Substitutions in a Nanobody Designed Against a Galectin

The target was a galectin from Diprotodontia: MNQEVHLEGLSLQPGARIKVKGFIQAAAKLFRINLGKDEQNIGLHFNPRFNYIGDHNVIVCNSRKGDRWGAEQRETNFPFEDMRTVEVNFIFEGKQFRVKLPNGHEFTFPNRLEMEEINFLSVYGDFYVRRVDFE

The starting nanobody, numbered sequentially along its chain: EVQLVESGGGLVQPGRSLTLSCAASGFSVRDYDNGWYRQAPGKQRELVAAIKDVYTYYADSVKGRFTISRDNAKNSIYLQMNSLRPEDTALYYCAAIDELPNRDRTYWGQGTQVTVSS

Predicted starting complex, target first:
């Protein structure tokens, strides 16, 4: 059973830190953590893919404005395994998002939508959310 | 309305080639992930090839023999199948995957039969 989290009405400013802690389900295919203005306007779509439409152990990041995806950014440093509890840390830096993976590796993703704040967070897929912290 | 119409299937001898075509309407193929799947009798539908933005995928059983492509101007997806084998016999489906942040939706064509037999 997939657990979904939808948080609306957030007002996270540049400098905000978001920690998402959850359990990766057995035989997971993917999970998604979205940070945006709303469901149609996603500044960071963070999508680890274990096995999905030919992708294997790759993190796919993108943005979405209305009904259009941007260009994918693919990260091959993949520290996720099923049947594990993990924590992924996001820092909204204003001009970009910073992602800190469980193994300490970091990467950035540009704020293509030029969002002034994060208003929306969602989690989808083979991931049971245990805790979401905002700092 | 989203529609996918496959064509190009048929009966061919082993070692020969076929090109499958998939004409799309109601959406632009460049906005979706696209794939070819096949289903042999008594078996589950399996992904054969996919094209996602600039990335392609091929199942191990068809690597080096099959090539997926798309033509955005003609709004069509193709599967070039070379060196066909009897085990490639299946109903071949074109698919368009509408990836959304919190769900996926897959549209299927009706399928086109490929039979590889002496």
């Amino acid at each position: 059973m997939n657990q979904e989290v939808h948080l609306e009405g957030l007002s996270l400013q540049p400098g905000a830190r978001i920690k998402v802690k959850g359990f990766i389900q057995a035989a997971a295919k993917l999970f998604r953590i979205n940070l945006g203005k709303d469901e149609q306007n996603i500044g960071l779509h963070f999508n680890p893919r274990f096995n999905y439409i030919g992708d294997h152990n790759v993190i796919v990041c993108n943005s979405r404005k209305g009904d259009r995806w941007g260009a994918e950014q693919r990260e091959t440093n993949f520290p996720f395994e099923d049947m594990r509890t993990v924590e992924v840390n996001f820092i909204f830096e204003g001009k970009q998002f910073r992602v800190k993976l469980p193994n300490g590796h970091e990467f950035t993703f540009p704020n293509r939508l030029e969002m002034e704040e994060i208003n929306f967070l969602s989690v989808y897929g083979d991931f049971y959310v245990r805790r979401v912290d905002f700092e | 309305e989203v529609q996918l119409v496959e064509s190009g299937g048929g009966l061919v001898q082993p070692g020969r080639s076929l090109t499958l075509s998939c004409a799309a309407s109601g959406f632009s193929v460049r906005d979706y992930d696209n794939g070819w799947y096949r289903q042999a009798p008594g078996k589950q539908r399996e992904l054969v090839a996919a094209i996602k933005d600039v990335y392609t995928y091929y199942a191990d059983s068809v690597k080096g023999r099959f090539t997926i492509s798309r033509d955005n101007a003609k709004n069509s997806i193709y599967l070039q199948m070379n060196s066909l084998r009897p085990e490639d016999t299946a109903l071949y489906y074109c698919a368009a995957i509408d990836e959304l942040p919190n769900r996926d939706r897959t549209y299927w064509g009706q399928g086109t039969q490929v039979t590889v037999s002496s």

All structures, and all judgments of whether a change strengthened, weakened or maintained binding, were computed rather than measured.

1. The first mutant carried L100N in CDR3, where the backbone of Leu100 had hydrogen-bonded to the target's Arg32. Compared with the starting nanobody, it was predicted to bind tighter, and it became the working design. Asn100 kept the same backbone bond, so its own contacts did not explain the gain. Elsewhere, the binder's Asp33 replaced Asp104 as a hydrogen-bond partner of target Tyr52, and the binder's Lys52 no longer sat near the like-charged target Arg49. The benefit may therefore have been indirect.

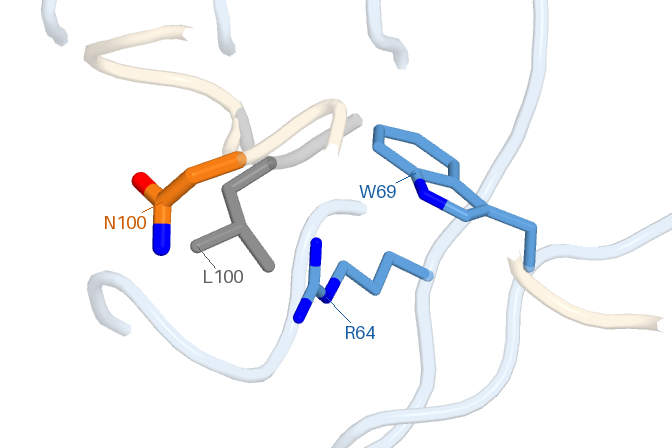
L100N beside target Arg64 and Trp69, with the old side chain gray, the new one orange and target residues blue. Throughout, dashed lines are the polar contacts of just the one model drawn; the description keeps to bonds found in a majority of the models.

2. D33V changed a CDR1 aspartate that hydrogen-bonded to target Tyr52, rested against Tyr52 and Ile53, and lay near the like-charged Glu72. After this substitution, the binder was expected to show a large loss in affinity. No reliable bound arrangement emerged, leaving no new contacts to inspect. Valine's side chain cannot hydrogen-bond, which probably cost more than any relief from charge repulsion could repay.

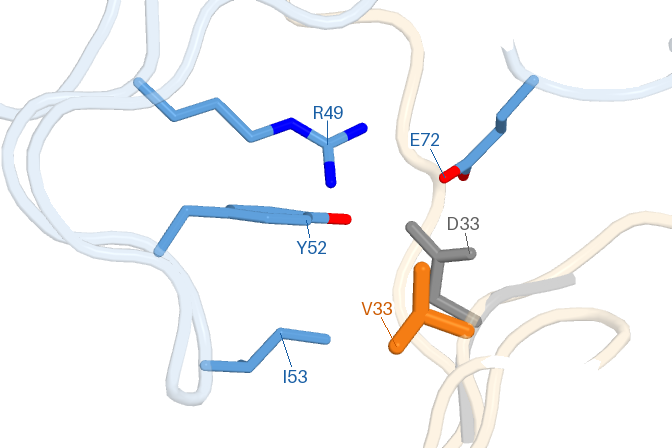
D33V laid onto the earlier design's pose, with target Arg49, Tyr52, Ile53 and Glu72.

3. Y57W enlarged the CDR2 ring that lay against target Gly54. In the prediction, it seemed to hurt binding badly. The mutant could not be placed on the target with confidence. Glycine lets a ring approach the backbone closely, and the larger indole may not have fitted that space.

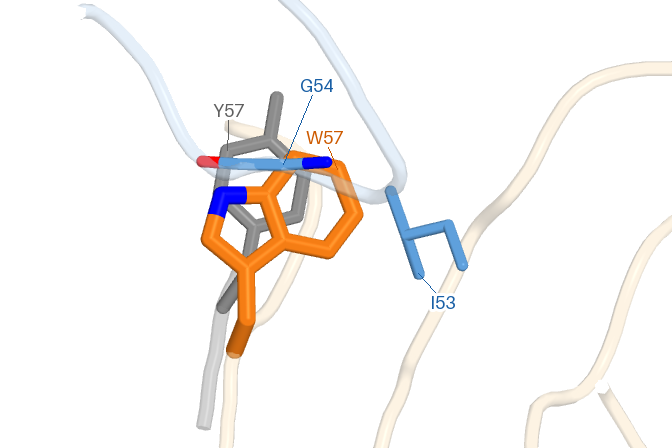
Y57W beside target Ile53 and Gly54.

4. E99Q removed the charge from a CDR3 glutamate that formed salt bridges with target Arg32 and Arg49 and backbone hydrogen bonds to Arg64 and Trp69. This mutant outperformed the working design in predicted binding and was carried forward. Gln99 hydrogen-bonded to target Arg49 and leaned on Trp69. Giving up salt bridges can pay when a charge is costly to strip of water, so a neutral amide of the same length may have suited this site better.

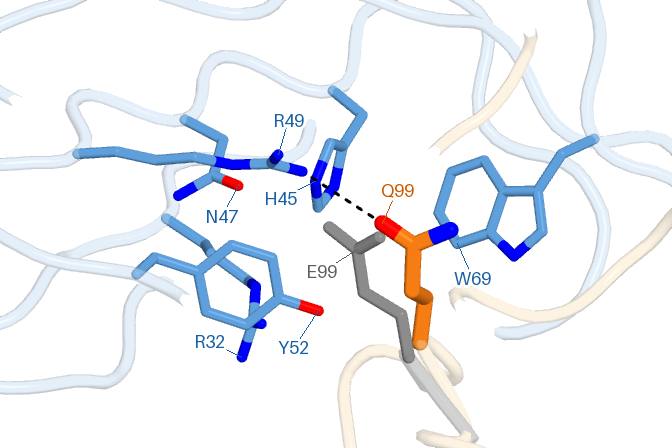
E99Q among target Arg32, His45, Asn47, Arg49, Tyr52 and Trp69.

5. A50F/D104W replaced Ala50 in CDR2, which touched target Ile53, and Asp104 in CDR3, which formed a salt bridge with target Arg32. Set against the working design, the mutant was predicted to bind far more weakly. It gave no trustworthy model of the complex. Crowding at Ile53 and loss of the salt bridge were both plausible causes, but they could not be separated.

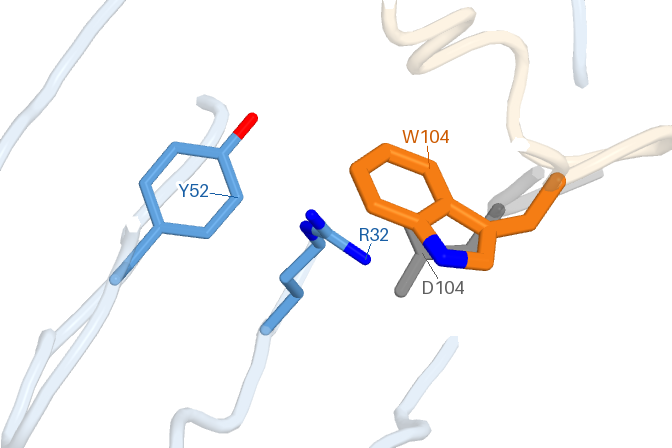
D104W laid onto the earlier design's pose, with target Arg32 and Tyr52.

6. D53S shortened a CDR2 aspartate that touched target Glu72 and hydrogen-bonded to its backbone, despite their shared negative charge. With serine there, the binder was expected to lose affinity. Ser53 still touched Glu72 but lacked the hydrogen bond, and the binder's Tyr55 lost contact with that glutamate. The aspartate's bond was apparently worth more than the repulsion cost.

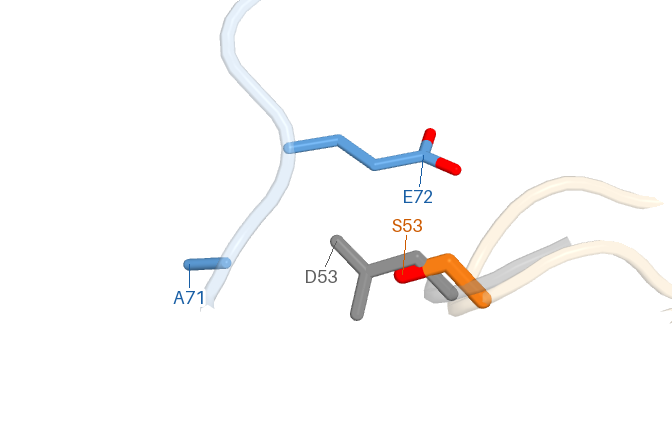
D53S beside target Ala71 and Glu72.

7. D53E lengthened the same aspartate, the partner of the target's Glu72 backbone, while keeping its charge. As modelled, it appeared to harm binding severely. The bound position was too uncertain for contacts to be read. The extra methylene may have spoiled the hydrogen-bond geometry while preserving the repulsion. Together with the serine result, this suggested that exact reach mattered here.

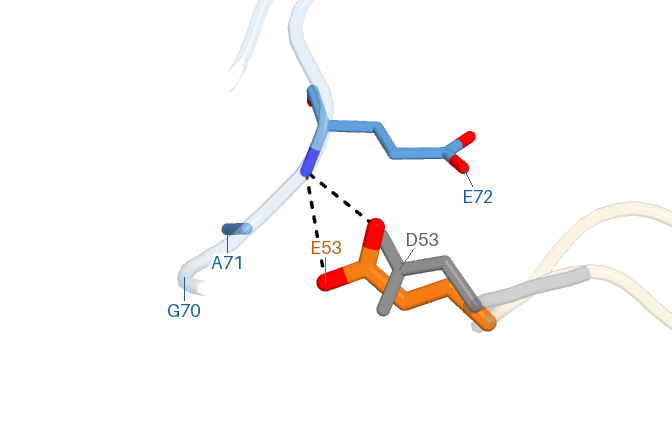
D53E beside target Gly70, Ala71 and Glu72.

8. Y57R exchanged the ring lying on target Gly54 for a long, positively charged side chain. Its computed binding fell far short of the working design's. No dependable complex was obtained. Since tryptophan had also fared poorly, this patch seemed to prefer a flat, neutral ring of about tyrosine's size.

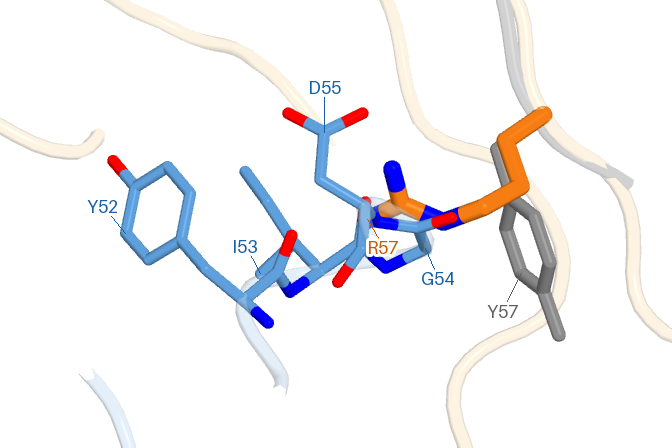
Y57R laid onto the earlier design's pose, with target Tyr52, Ile53, Gly54 and Asp55.

9. D33A trimmed the aspartate that bonded to target Tyr52 and nestled against Tyr52 and Ile53. Relative to the working design, the mutant was predicted to bind more weakly. Ala33 only grazed Ile53, and the binder's Gln99 lost its bond to target Arg49. As with valine, the missing hydrogen bond to Tyr52 was a likely cause, although the smaller alanine was perhaps easier to accommodate.

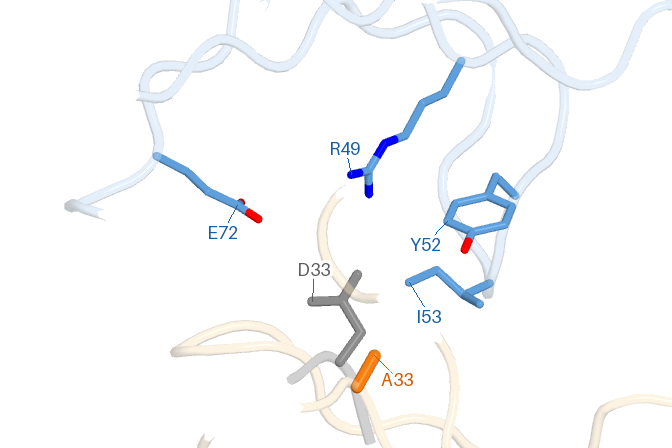
D33A among target Arg49, Tyr52, Ile53 and Glu72.

10. D31W/N100L replaced Asp31 in CDR1, which formed a salt bridge with target Arg68, and restored leucine in place of Asn100, which by then only brushed target Arg64. After both substitutions, the binder was expected to show a large gain in affinity, and it became the working design. Trp31 lay against target Asp67, Arg68 and Trp69, and the Leu100 backbone bonded to Arg32. The binder's Asp98 gained a salt bridge with target Arg64 and a hydrogen bond to Trp69, while Gln99 switched its bond from target Arg49 to Arg32. A broad ring covering the target loop was a plausible contributor, but neither substitution was tested alone in this background.

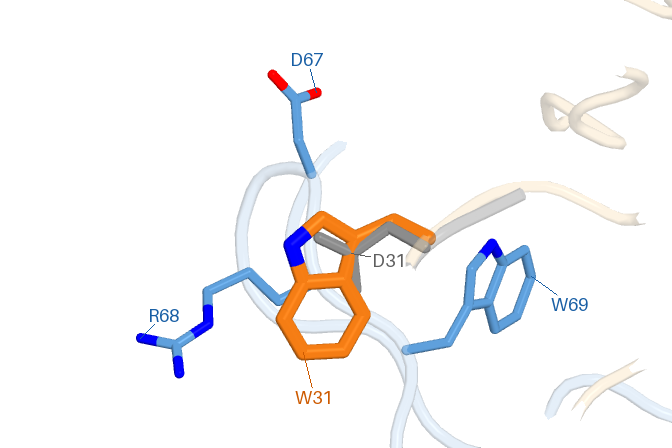
D31W beside target Asp67, Arg68 and Trp69.

11. D33W/L100Y put aromatic rings in place of Asp33, the partner of target Tyr52, and Leu100, whose backbone bonded to target Arg32. In the prediction, the pair seemed to damage binding heavily. Trp33 contacted only target Ile53, and Tyr100 made only glancing contact with Arg32, Arg64 and Trp69. The binder's Trp31 also came away from target Arg68 and Trp69. Added bulk may have displaced the loops, though the share due to each substitution was unknown.

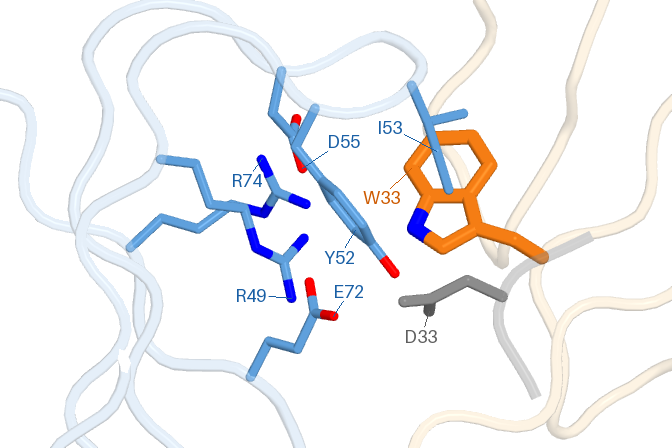
D33W among target Arg49, Tyr52, Ile53, Asp55, Glu72 and Arg74.

12. Q99F replaced the glutamine that now hydrogen-bonded to target Arg32 and Asn47 and fitted against His45 and Tyr52. The mutant greatly underperformed the working design in computed binding. Phe99 touched target Arg32, Tyr52 and Trp69 but hydrogen-bonded only through its backbone, to Trp69. The binder's Asp98 lost its links to target Arg64 and Trp69, and Trp31 also parted from Trp69. This polar pocket probably needed hydrogen bonds that a phenyl ring could not supply.

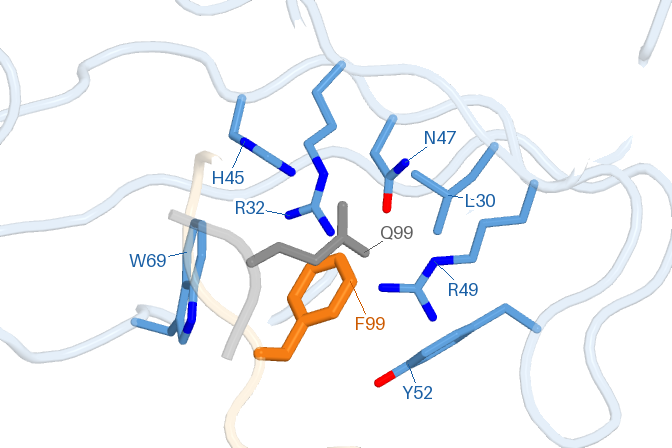
Q99F among target Arg32, His45, Asn47, Tyr52 and Trp69.

13. R103M changed a CDR3 arginine whose backbone hydrogen-bonded to target Arg32. The mutant and the working design were predicted to bind about equally, and arginine was retained. Met103 made the same bond. Because that contact used the main chain, the side chain's identity probably mattered little.

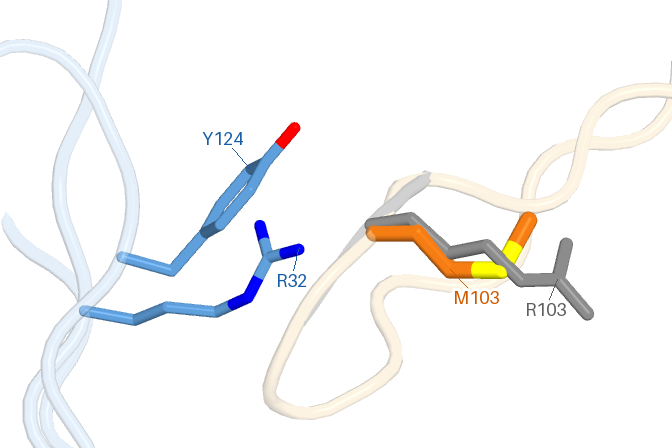
R103M beside target Arg32 and Tyr124.

14. Q99V put a short, branched side chain in place of the glutamine bonded to target Arg32 and Asn47. Following this change, the binder was expected to suffer a large drop in affinity. Val99 made only a backbone hydrogen bond to target Trp69, and the binder's Arg103 lost its bond to target Arg32. Valine apparently offered neither the reach nor the polarity that the pocket required.

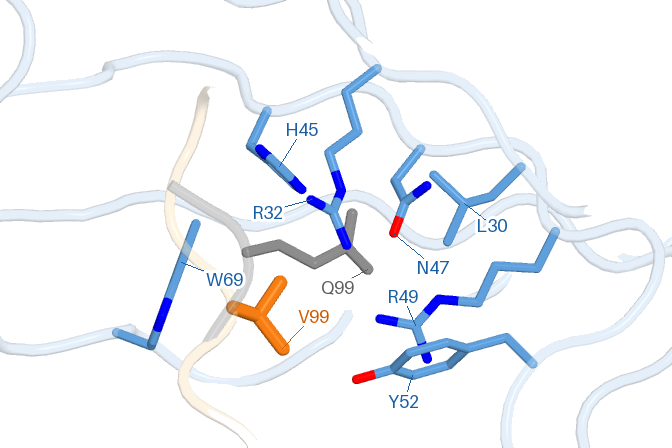
Q99V among target Arg32, His45, Asn47, Tyr52 and Trp69.

15. A50W/R103L altered Ala50, which touched target Ile53, and Arg103, with its backbone bond to target Arg32. As modelled, the pair appeared to weaken binding greatly. Trp50 still met Ile53, but Leu103 hardly reached Arg32, and the binder's Asp33 lost its hold on target Tyr52. Crowding by the large ring would also fit the A50F/D104W result, although position 50 was never changed alone.

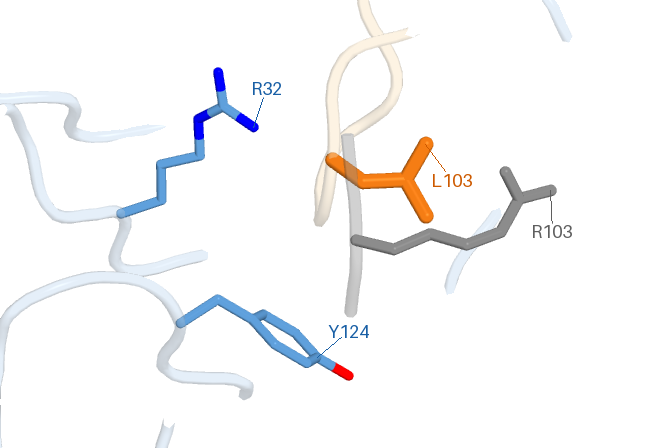
R103L beside target Arg32 and Tyr124.

The best design overall was mutant 10, which differed from the start by D31W/E99Q and was predicted to bind far more tightly. Its sequence: EVQLVESGGGLVQPGRSLTLSCAASGFSVRWYDNGWYRQAPGKQRELVAAIKDVYTYYADSVKGRFTISRDNAKNSIYLQMNSLRPEDTALYYCAAIDQLPNRDRTYWGQGTQVTVSS

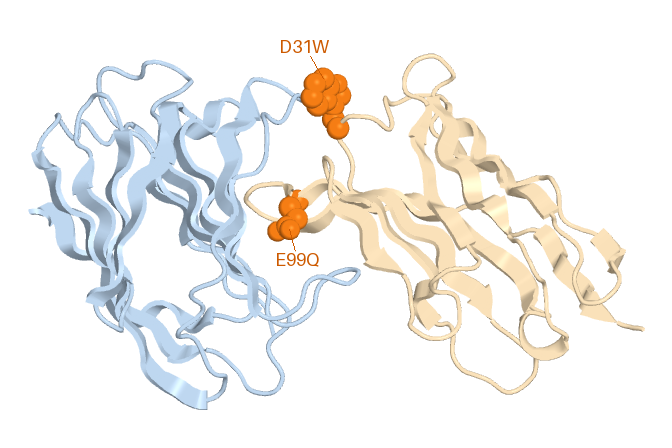
The final complex, with the target pale blue, the binder pale orange and the D31W/E99Q side chains as orange spheres.

Against this galectin, the predictions favored a neutral, polar glutamine at binder position 99, long enough to reach target Arg32 and Asn47. They favored aspartates at positions 33 and 53, bonding to target Tyr52 and the Glu72 backbone respectively, and tyrosine at position 57 against target Gly54. Tryptophan at position 31, covering the target loop from Asp67 to Trp69, was favored in combination with Leu100. In the best model, the binder's Lys52, Asp98 and Asp104 also formed salt bridges with target Asp55, Arg64 and Arg32, while its Leu47, Ala50 and Ile97 gathered around target Ile53. Binder position 103 acted through its backbone and tolerated methionine.

The predictions argued against hydrophobic replacements at binder positions 33 and 99, a shorter or longer side chain at 53, tryptophan or arginine at 57 and, less certainly, large rings at 50. Charge pairing alone was an unreliable guide, and side-chain reach and hydrogen-bond geometry appeared to count for more.